# Mutating an antibody Fv against a glutaredoxin-like protein

The target was a glutaredoxin-like protein: MRQPNVTVYGSAACPDTQRARDFLDAQSVAYEYKDVDESPELNPYLADLNHGTRVIPTIRLNNMILINPSEQELSRELKSVTSLIDNQGGS

The starting Fv, numbered sequentially along each chain: VH: QVQLLESGAVLARPGTSVKISCKASGFTITDYYMHWVKQRPGQGLEWIGGNYAGNGKTMYDPKFQGRVTITADTSTSTVFMELSSLRSEDTAVYYCARLSQLEIEYWGQGTLVTVSS VL: DIQMTQSPSSLSASVGDRVTITCKASQDILIFVSWYQQKPEKAPKSLIYYEDILEDGVPSRFSGSGSGTDYTLTISSLQPEDFATYYCLQRYSLPLTFGGGTKVEIK

Co-folded model of the target and the binder:
Amino acid sequence: MRQPNVTVYGSAACPDTQRARDFLDAQSVAYEYKDVDESPELNPYLADLNHGTRVIPTIRLNNMILINPSEQELSRELKSVTSLIDNQGGS
Amino acid sequence: QVQLLESGAVLARPGTSVKISCKASGFTITDYYMHWVKQRPGQGLEWIGGNYAGNGKTMYDPKFQGRVTITADTSTSTVFMELSSLRSEDTAVYYCARLSQLEIEYWGQGTLVTVSS
Amino acid sequence: DIQMTQSPSSLSASVGDRVTITCKASQDILIFVSWYQQKPEKAPKSLIYYEDILEDGVPSRFSGSGSGTDYTLTISSLQPEDFATYYCLQRYSLPLTFGGGTKVEIK
Repeated sequence: MRQPNVTVYGSAACPDTQRARDFLDAQSVAYEYKDVDESPELNPYLADLNHGTRVIPTIRLNNMILINPSEQELSRELKSVTSLIDNQGGS
Repeated sequence: QVQLLESGAVLARPGTSVKISCKASGFTITDYYMHWVKQRPGQGLEWIGGNYAGNGKTMYDPKFQGRVTITADTSTSTVFMELSSLRSEDTAVYYCARLSQLEIEYWGQGTLVTVSS
Repeated sequence: DIQMTQSPSSLSASVGDRVTITCKASQDILIFVSWYQQKPEKAPKSLIYYEDILEDGVPSRFSGSGSGTDYTLTISSLQPEDFATYYCLQRYSLPLTFGGGTKVEIK
């Protein structure tokens, strides 16, 4: 069974985080959610992922890091990953 | 292998409630979104809502908000949908489904709910 | 809510015909459309997701296409077992919404 490994780093107070999570929920894409307000040690890690500037949401999709992606950006990357994973199940 | 087995048909009176079960086998329900879909006799499909048992999130179509409760029991690998204040337009087949844009989708066999006086 | 307008509502065709079913979304859904086949007294069966990716075991005569608001399911050479009702589903935003269905009857 194939599933991409998806992690959303964000904050409950962040509208962009909420939009990203709502988008993934509509796709039925399972993800782990890590809240920076609950785990402040994540902030230096997220800053390192973006040239010293912490950004939320940040989405890890397998080995790819997406910095506050647009829905178009996220949809493009999700389809790309799904196509690669699905090649053994495609007809 | 993967199977979604729904509870049996229900005959109910208006104003009562019904709770439908959907027992999953062949996968871990905390890893997937589970959805509920309504189909009235001779009519099309209508999404009711769903849940992700992995984090407890639930989602409802606003048309059903307040009358529908979707829950899961991970120890028995079972998802439930409870519909309250039944009326005649609730007469339908109710499907549970593992819908996914990432994996093969599976559907239960459907549960007929008949609401009559 | 995103409305999915599916057409035609029904059609009759002969074995071997090319059949085309369309769904028009009330807004851009960024290719997040799935297609389902349902036979009488049976649960729906997934055919296509992400606009054009076939589910495992779906015959290659089925294909999907489209972008933006306009999406199409095509059966290139209709077979007797393709008698069914077909539905599109948008997966872009909640609530998820189905098209109204297309009943395909074999002459």

Every structure and binding outcome here came from computation, and none was measured.

## Around the target's D25 and A26

Adding VH Y33->E was predicted to make binding weaker. In the parent, the starting Fv, this CDR-H1 tyrosine lay against the target's D25, S28, V29 and A30, hydrogen bonding to D25 and the V29 backbone. The mutant could not be placed reliably, but glutamate plausibly suffered from losing the ring's broad surface and bringing negative charge near an aspartate.

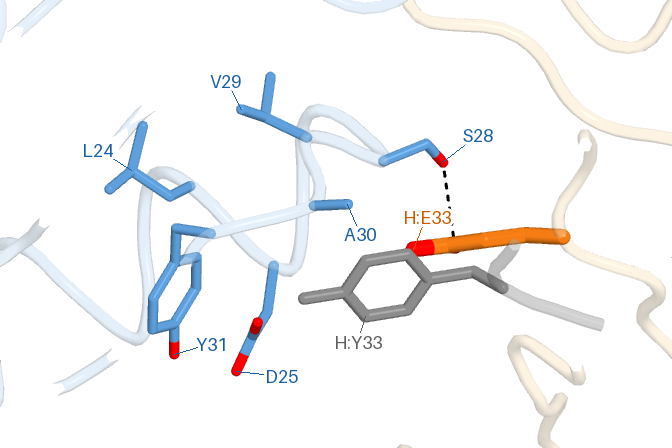
VH Y33->E beside target D25, S28, V29 and A30, with the old side chain gray, the new one orange and target residues blue. In every panel, a dashed line is a polar contact in that particular model; the description keeps to bonds found in a majority of the models.

Against the parent, VH R98->Y with VL L94->M likely lost on binding. VH R98, at the base of CDR-H3, had no stable contact with the target, while VL L94 in CDR-L3 rested on target A26. With two mutations and an uncertain structure, neither could be singled out.

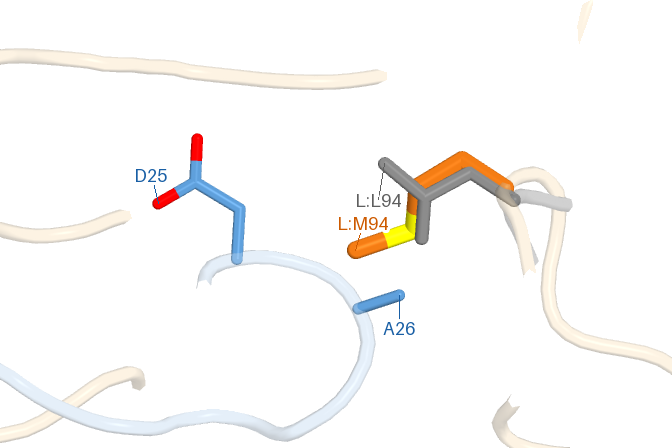
VL L94->M near target D25 and A26.

## VL and the target's C-terminal helix

The binder was altered by VL I53->V, and its predicted grip stayed about as it was. The CDR-L2 isoleucine had leaned on target K79, which the shorter valine only grazed. VL I31 and the backbone of VL Y50 also lost contact with that lysine, so these contacts seemed to contribute little.

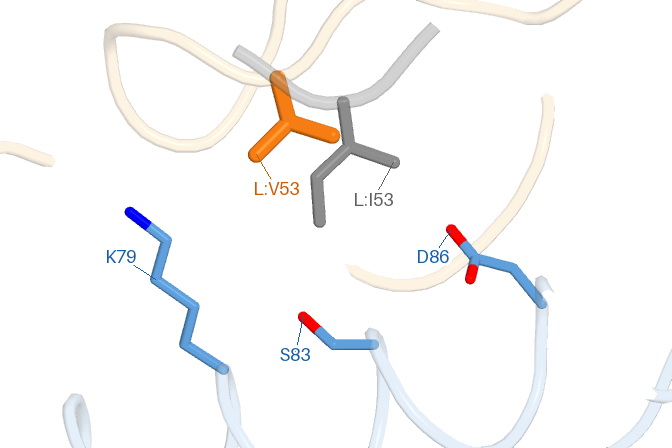
VL I53->V with target K79, S83 and D86.

Here VL L30->F plus VL Y50->L kept computed binding steady. VL L30 in CDR-L1 had covered target E71 and Q72, and VL Y50 in CDR-L2 had spanned target L78, K79 and T82. Both replacements were hydrophobic and might have packed similarly, though their placement was unresolved.

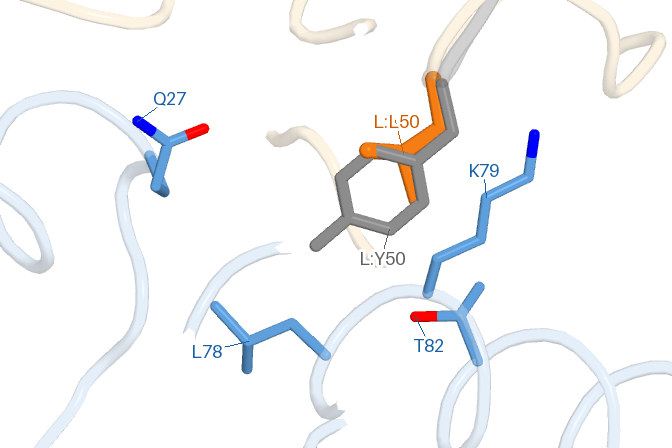
VL Y50->L among target Q27, L78, K79 and T82.

Given VL D56->Q, the mutant was expected to roughly equal the parent in binding. This CDR-L2 aspartate had no lasting hold on the target, which may be why removing its charge mattered little. The glutamine's position remained uncertain.

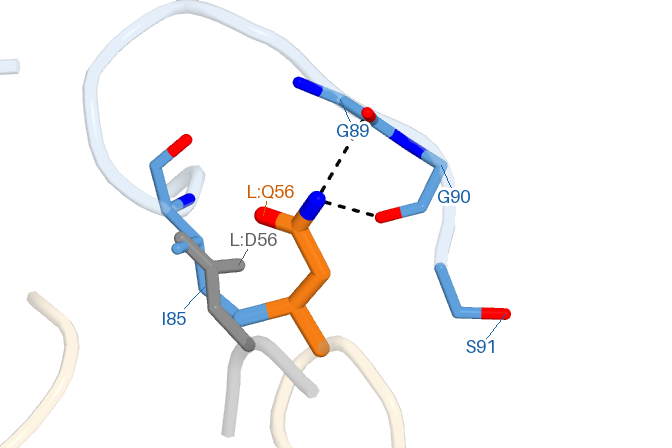
VL D56->Q with target I85, G89, G90 and S91.

## VH and the target's N-terminus

With VH E103->G, the modelled binder performed like the parent. The CDR-H3 glutamate had lain along target M1, R2 and Q3, and glycine kept no consistent contact. Deleting a whole side chain at no clear cost suggested that this packing was dispensable.

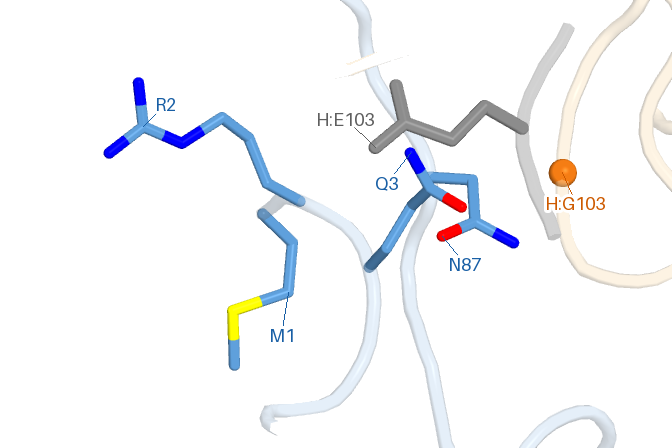
VH E103->G beside target M1, R2 and Q3.

Adding VH L102->K was predicted to leave binding little different. The CDR-H3 leucine had nestled against target P4 and V29, with a backbone hydrogen bond to target R2. Lysine could in principle keep that bond and pack through its long carbon chain, but no dependable structure confirmed this.

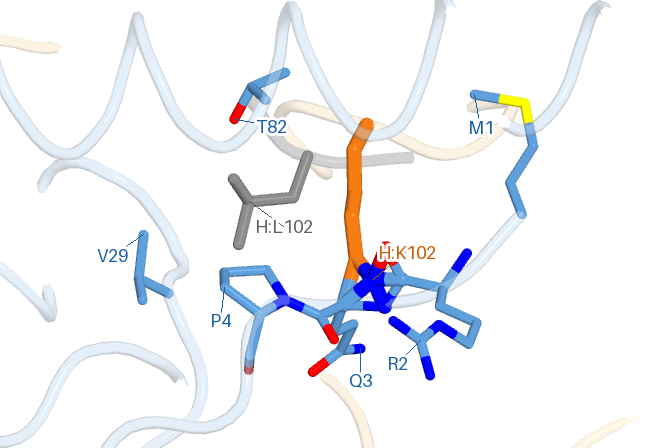
VH L102->K near target R2, P4 and V29.

Against the parent, VH D31->E likely tied on binding. The CDR-H1 aspartate had only brushed target Q3 and A30. The glutamate made a backbone hydrogen bond with Q3, and VL I53 picked up target T82, but the extra contacts brought no evident benefit.

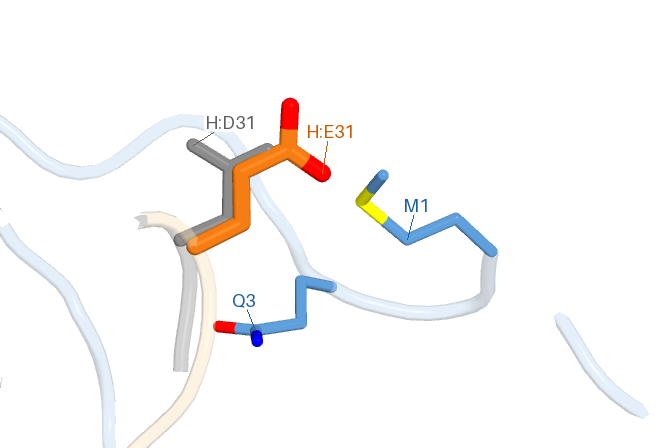
VH D31->E with target M1 and Q3.

## Aromatic residues and the interface rim

The binder was altered by VL L30->R and VL F32->W, and its predicted grip loosened. These CDR-L1 residues had met two target helices, with VL L30 on E71 and Q72, and VL F32 on F23, Q27 and S75. Tryptophan may have crowded that space, but the structure was doubtful and the arginine could equally have been responsible.

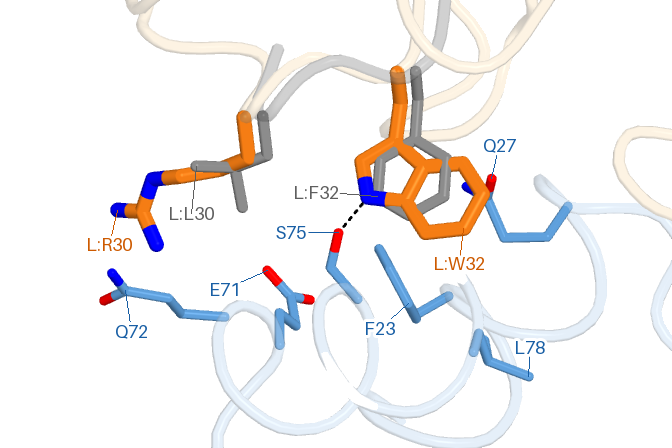
VL L30->R and VL F32->W with target F23, Q27, E71, Q72 and S75.

Here VH Y32->R held predicted binding about level. The CDR-H1 tyrosine had rested on target Q3, while arginine found no regular partner. Again, packing against the target's first few residues looked expendable.

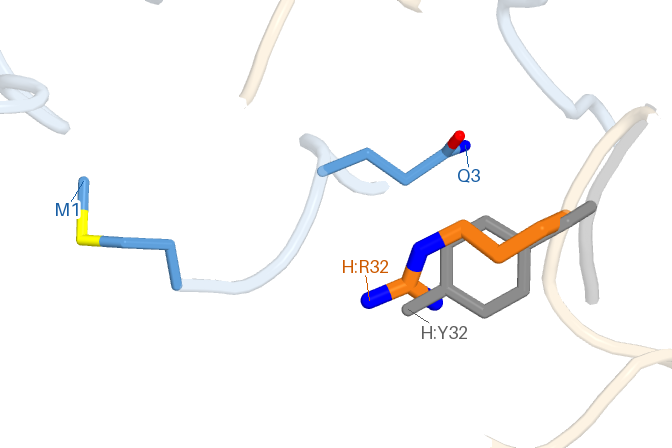
VH Y32->R near target M1 and Q3.

Given VH Y33->R and VH E103->L, the mutant was expected to fall short of the parent in binding. Its arrangement on the target was unclear. Since VH 103 had tolerated glycine, suspicion fell on the loss of the tyrosine across target S28, V29 and A30. Both mutants with a charge at VH 33 had fared worse, hinting that the ring mattered more than complementing target D25.

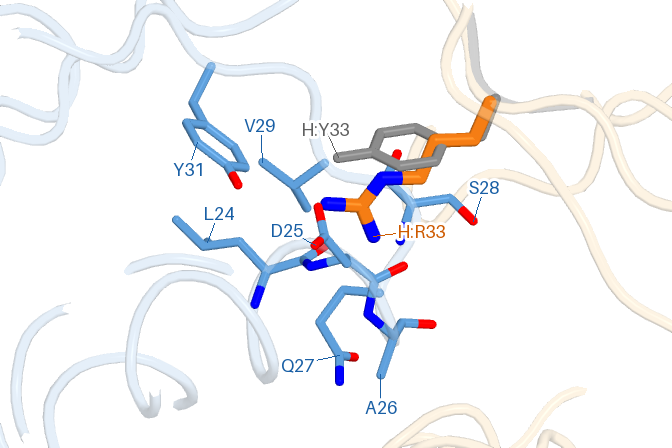
VH Y33->R, laid onto the parent's pose, with target D25, S28, V29 and Y31.

With VH S100->N and VH E103->W together, the modelled binder performed much like the parent. In CDR-H3, the serine had just skimmed target S28, and the glutamate had lined the target's N-terminus. The new contacts could not be established, but ties with both glycine and tryptophan suggested that VH 103 was permissive.

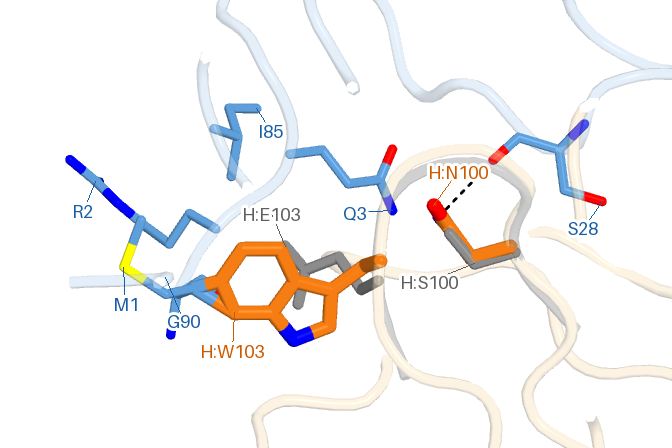
VH S100->N and VH E103->W with target M1, R2, Q3 and S28.

Adding VH N55->Y was predicted to make no real difference to binding. This CDR-H2 asparagine sat at the rim, scarcely reaching target R21. The tyrosine could not be located with confidence, and the outcome gave no sign of a useful new contact.

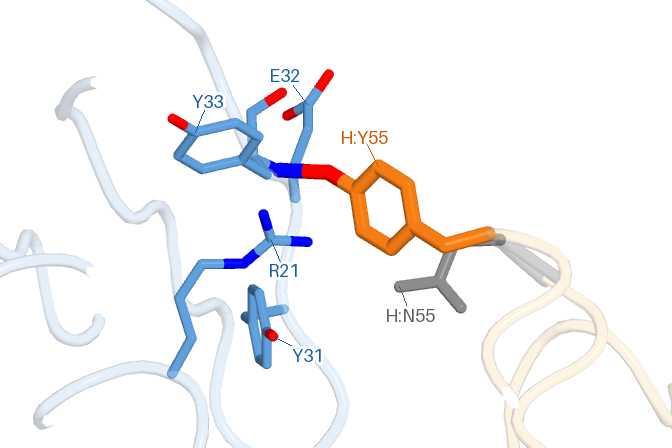
VH N55->Y near target R21, Y31, E32 and Y33.

## CDR-H3 and CDR-L2

Against the parent, VH L99->V likely won on binding. Both side chains made only marginal contact with target S28, so direct contacts did not explain the gain. Elsewhere, target D25 gained packing from VL L94 while losing it from VH Y33 and VH K57, along with its hydrogen bond to that tyrosine. The smaller, beta-branched valine may have reseated CDR-H3. This mutant became the parent.

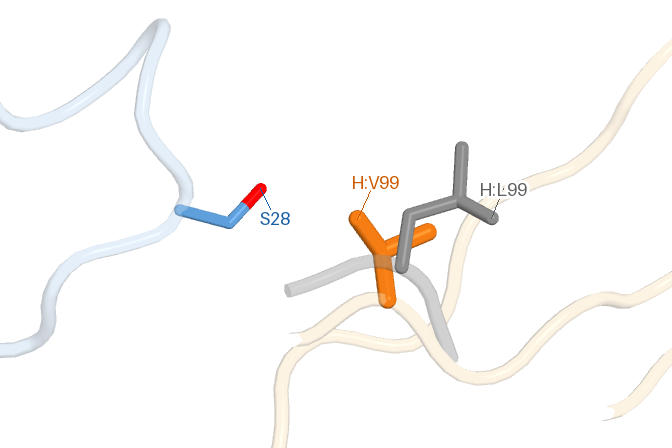
VH L99->V beside target S28.

The new parent was altered by VL I53->D, and its predicted grip tightened greatly. Where isoleucine had merely packed against target K79, aspartate formed a salt bridge. Valine had changed little here, so charge pairing seemed the better way to engage this lysine.

The effect also spread. VH Q101 gained a hydrogen bond to target T82, VH L102 reached target K79, and VH E105 bonded to the backbone of target M1. Meanwhile, VL D52 gave up its own salt bridge to K79, and VL F32 left target Q27. The gain may therefore have reflected a broader rearrangement. This mutation was carried forward too.

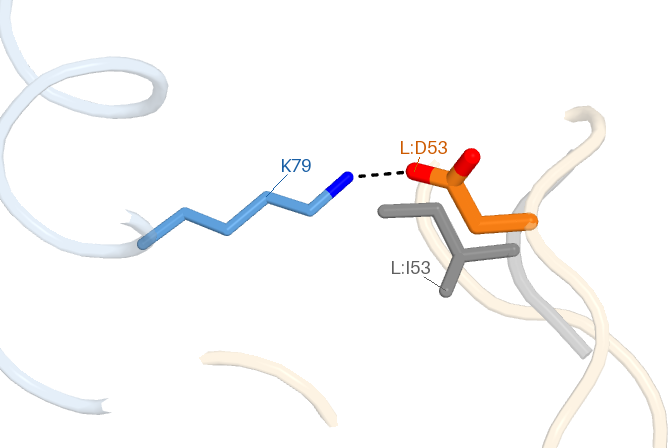
VL I53->D and target K79, with the earlier binder laid onto the mutant's pose.

Here VH N55->Q with VH Q101->L lowered computed binding. The glutamine at VH 55 grazed target A30, Y31 and E32, where asparagine had grazed only Y31. At VH 101, a hydrogen bond to target T82 gave way to packing on target M1, P4, V29 and L78, while VH L102 lost M1. Wider hydrophobic contact may have been a poor trade for the polar one, though neither mutation was tested alone.

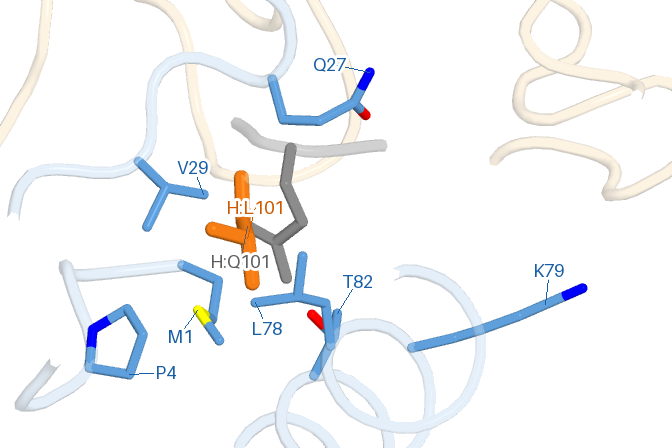
VH Q101->L among target M1, P4, V29, L78 and T82.

## Around the target's Q3 and Q27

Given VH Y52->H and VL F32->N, the mutant was expected to surpass the parent in binding. In CDR-H2, histidine kept the tyrosine's contact with target A30 but dropped Q3. VL F32 had been packing against target F23, E71, Q72 and S75. Asparagine retained F23 and hydrogen bonded to Q27 and S75, plausibly suiting those polar side chains better than a ring could.

VH K57 also regained packing on target D25. VH L102 moved from target M1 and K79 to P4 and V29, and VH Q101 lost its bond to target T82, so that bond was apparently not essential. Credit could not be divided between the mutations, and both entered the parent.

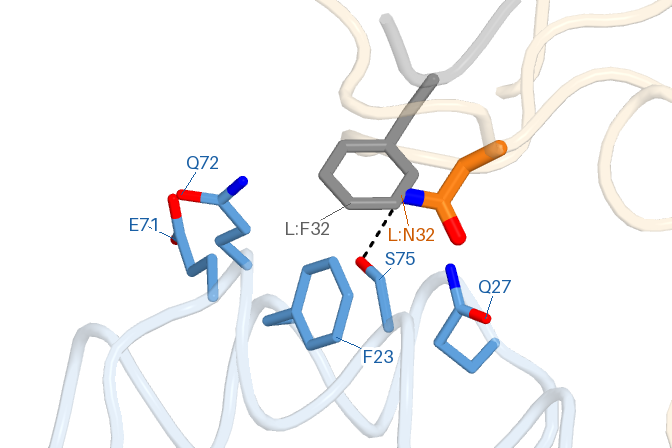
VL F32->N with target F23, Q27, E71, Q72 and S75.

With VH Y32->D and VL Y50->T, the modelled binder underperformed the parent. The aspartate turned a glancing contact with target Q3 into a hydrogen bond. However, VL Y50 had packed on target L78 and K79 and hydrogen bonded to Q27 and, through backbone, K79. Threonine kept only the K79 packing.

VL Y49 took over contact with target T82 from VH L102, and VL R91 exchanged one hydrogen bond to target Q27 for another. Because leucine at VL 50 had been tolerated in an earlier pair, threonine may simply have been too small, although the aspartate could have contributed.

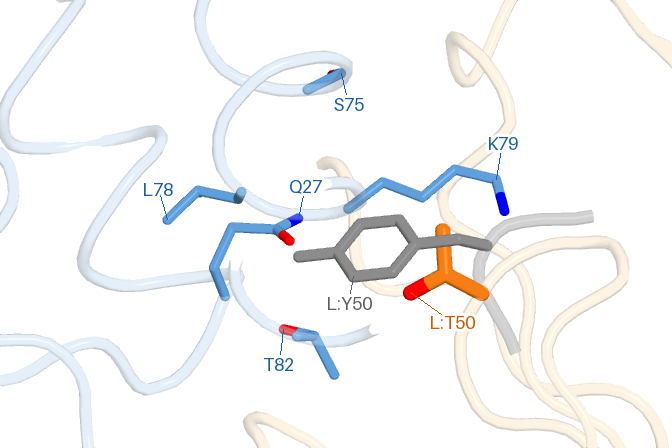
VL Y50->T with target Q27, L78 and K79.

## What this target wants

The best design carried VH Y52->H, VH L99->V, VL F32->N and VL I53->D. It had a confidently modelled interface and was predicted to bind far better than the starting Fv.

Its sequence was: VH: QVQLLESGAVLARPGTSVKISCKASGFTITDYYMHWVKQRPGQGLEWIGGNHAGNGKTMYDPKFQGRVTITADTSTSTVFMELSSLRSEDTAVYYCARVSQLEIEYWGQGTLVTVSS VL: DIQMTQSPSSLSASVGDRVTITCKASQDILINVSWYQQKPEKAPKSLIYYEDDLEDGVPSRFSGSGSGTDYTLTISSLQPEDFATYYCLQRYSLPLTFGGGTKVEIK

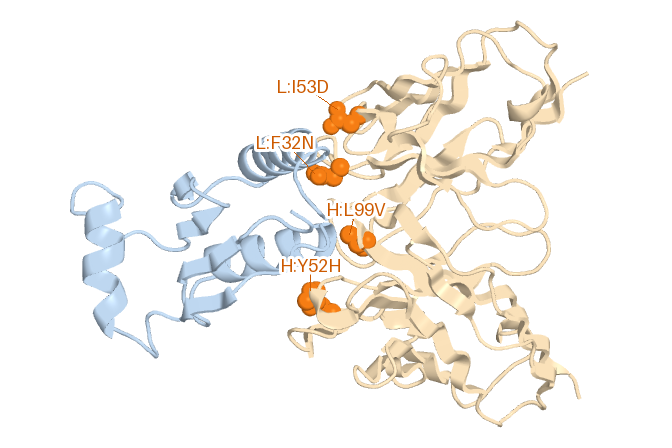
The final complex, with the target pale blue, the binder pale orange and side chains that differ from the start as orange spheres.

The predictions most clearly favored an acidic partner for target K79, supplied by VL D53 and joined in the final model by VL D52. Beside them, they favored a large side chain at VL 50 covering target L78. At VL 32, they leaned toward a small polar residue bonding to target Q27 and S75, though that evidence came paired with histidine at VH 52.

On VH, they favored the Y33 ring across target S28 to A30 and a compact valine at 99. Other contacts completed the modelled interface: VH H35 bonded to target S28, VH K57 paired with target D25, and VH L102 packed on target P4, V29, L78 and T82. VL R91 held target Q27, VL Y92 met target F23 and E71, and VL L94 and L96 covered target A26.

The predictions argued against charge at VH 33 and, more tentatively because they came in pairs, tryptophan at VL 32, threonine at VL 50 and leucine at VH 101. They offered little reason to chase contacts with the target's first three residues.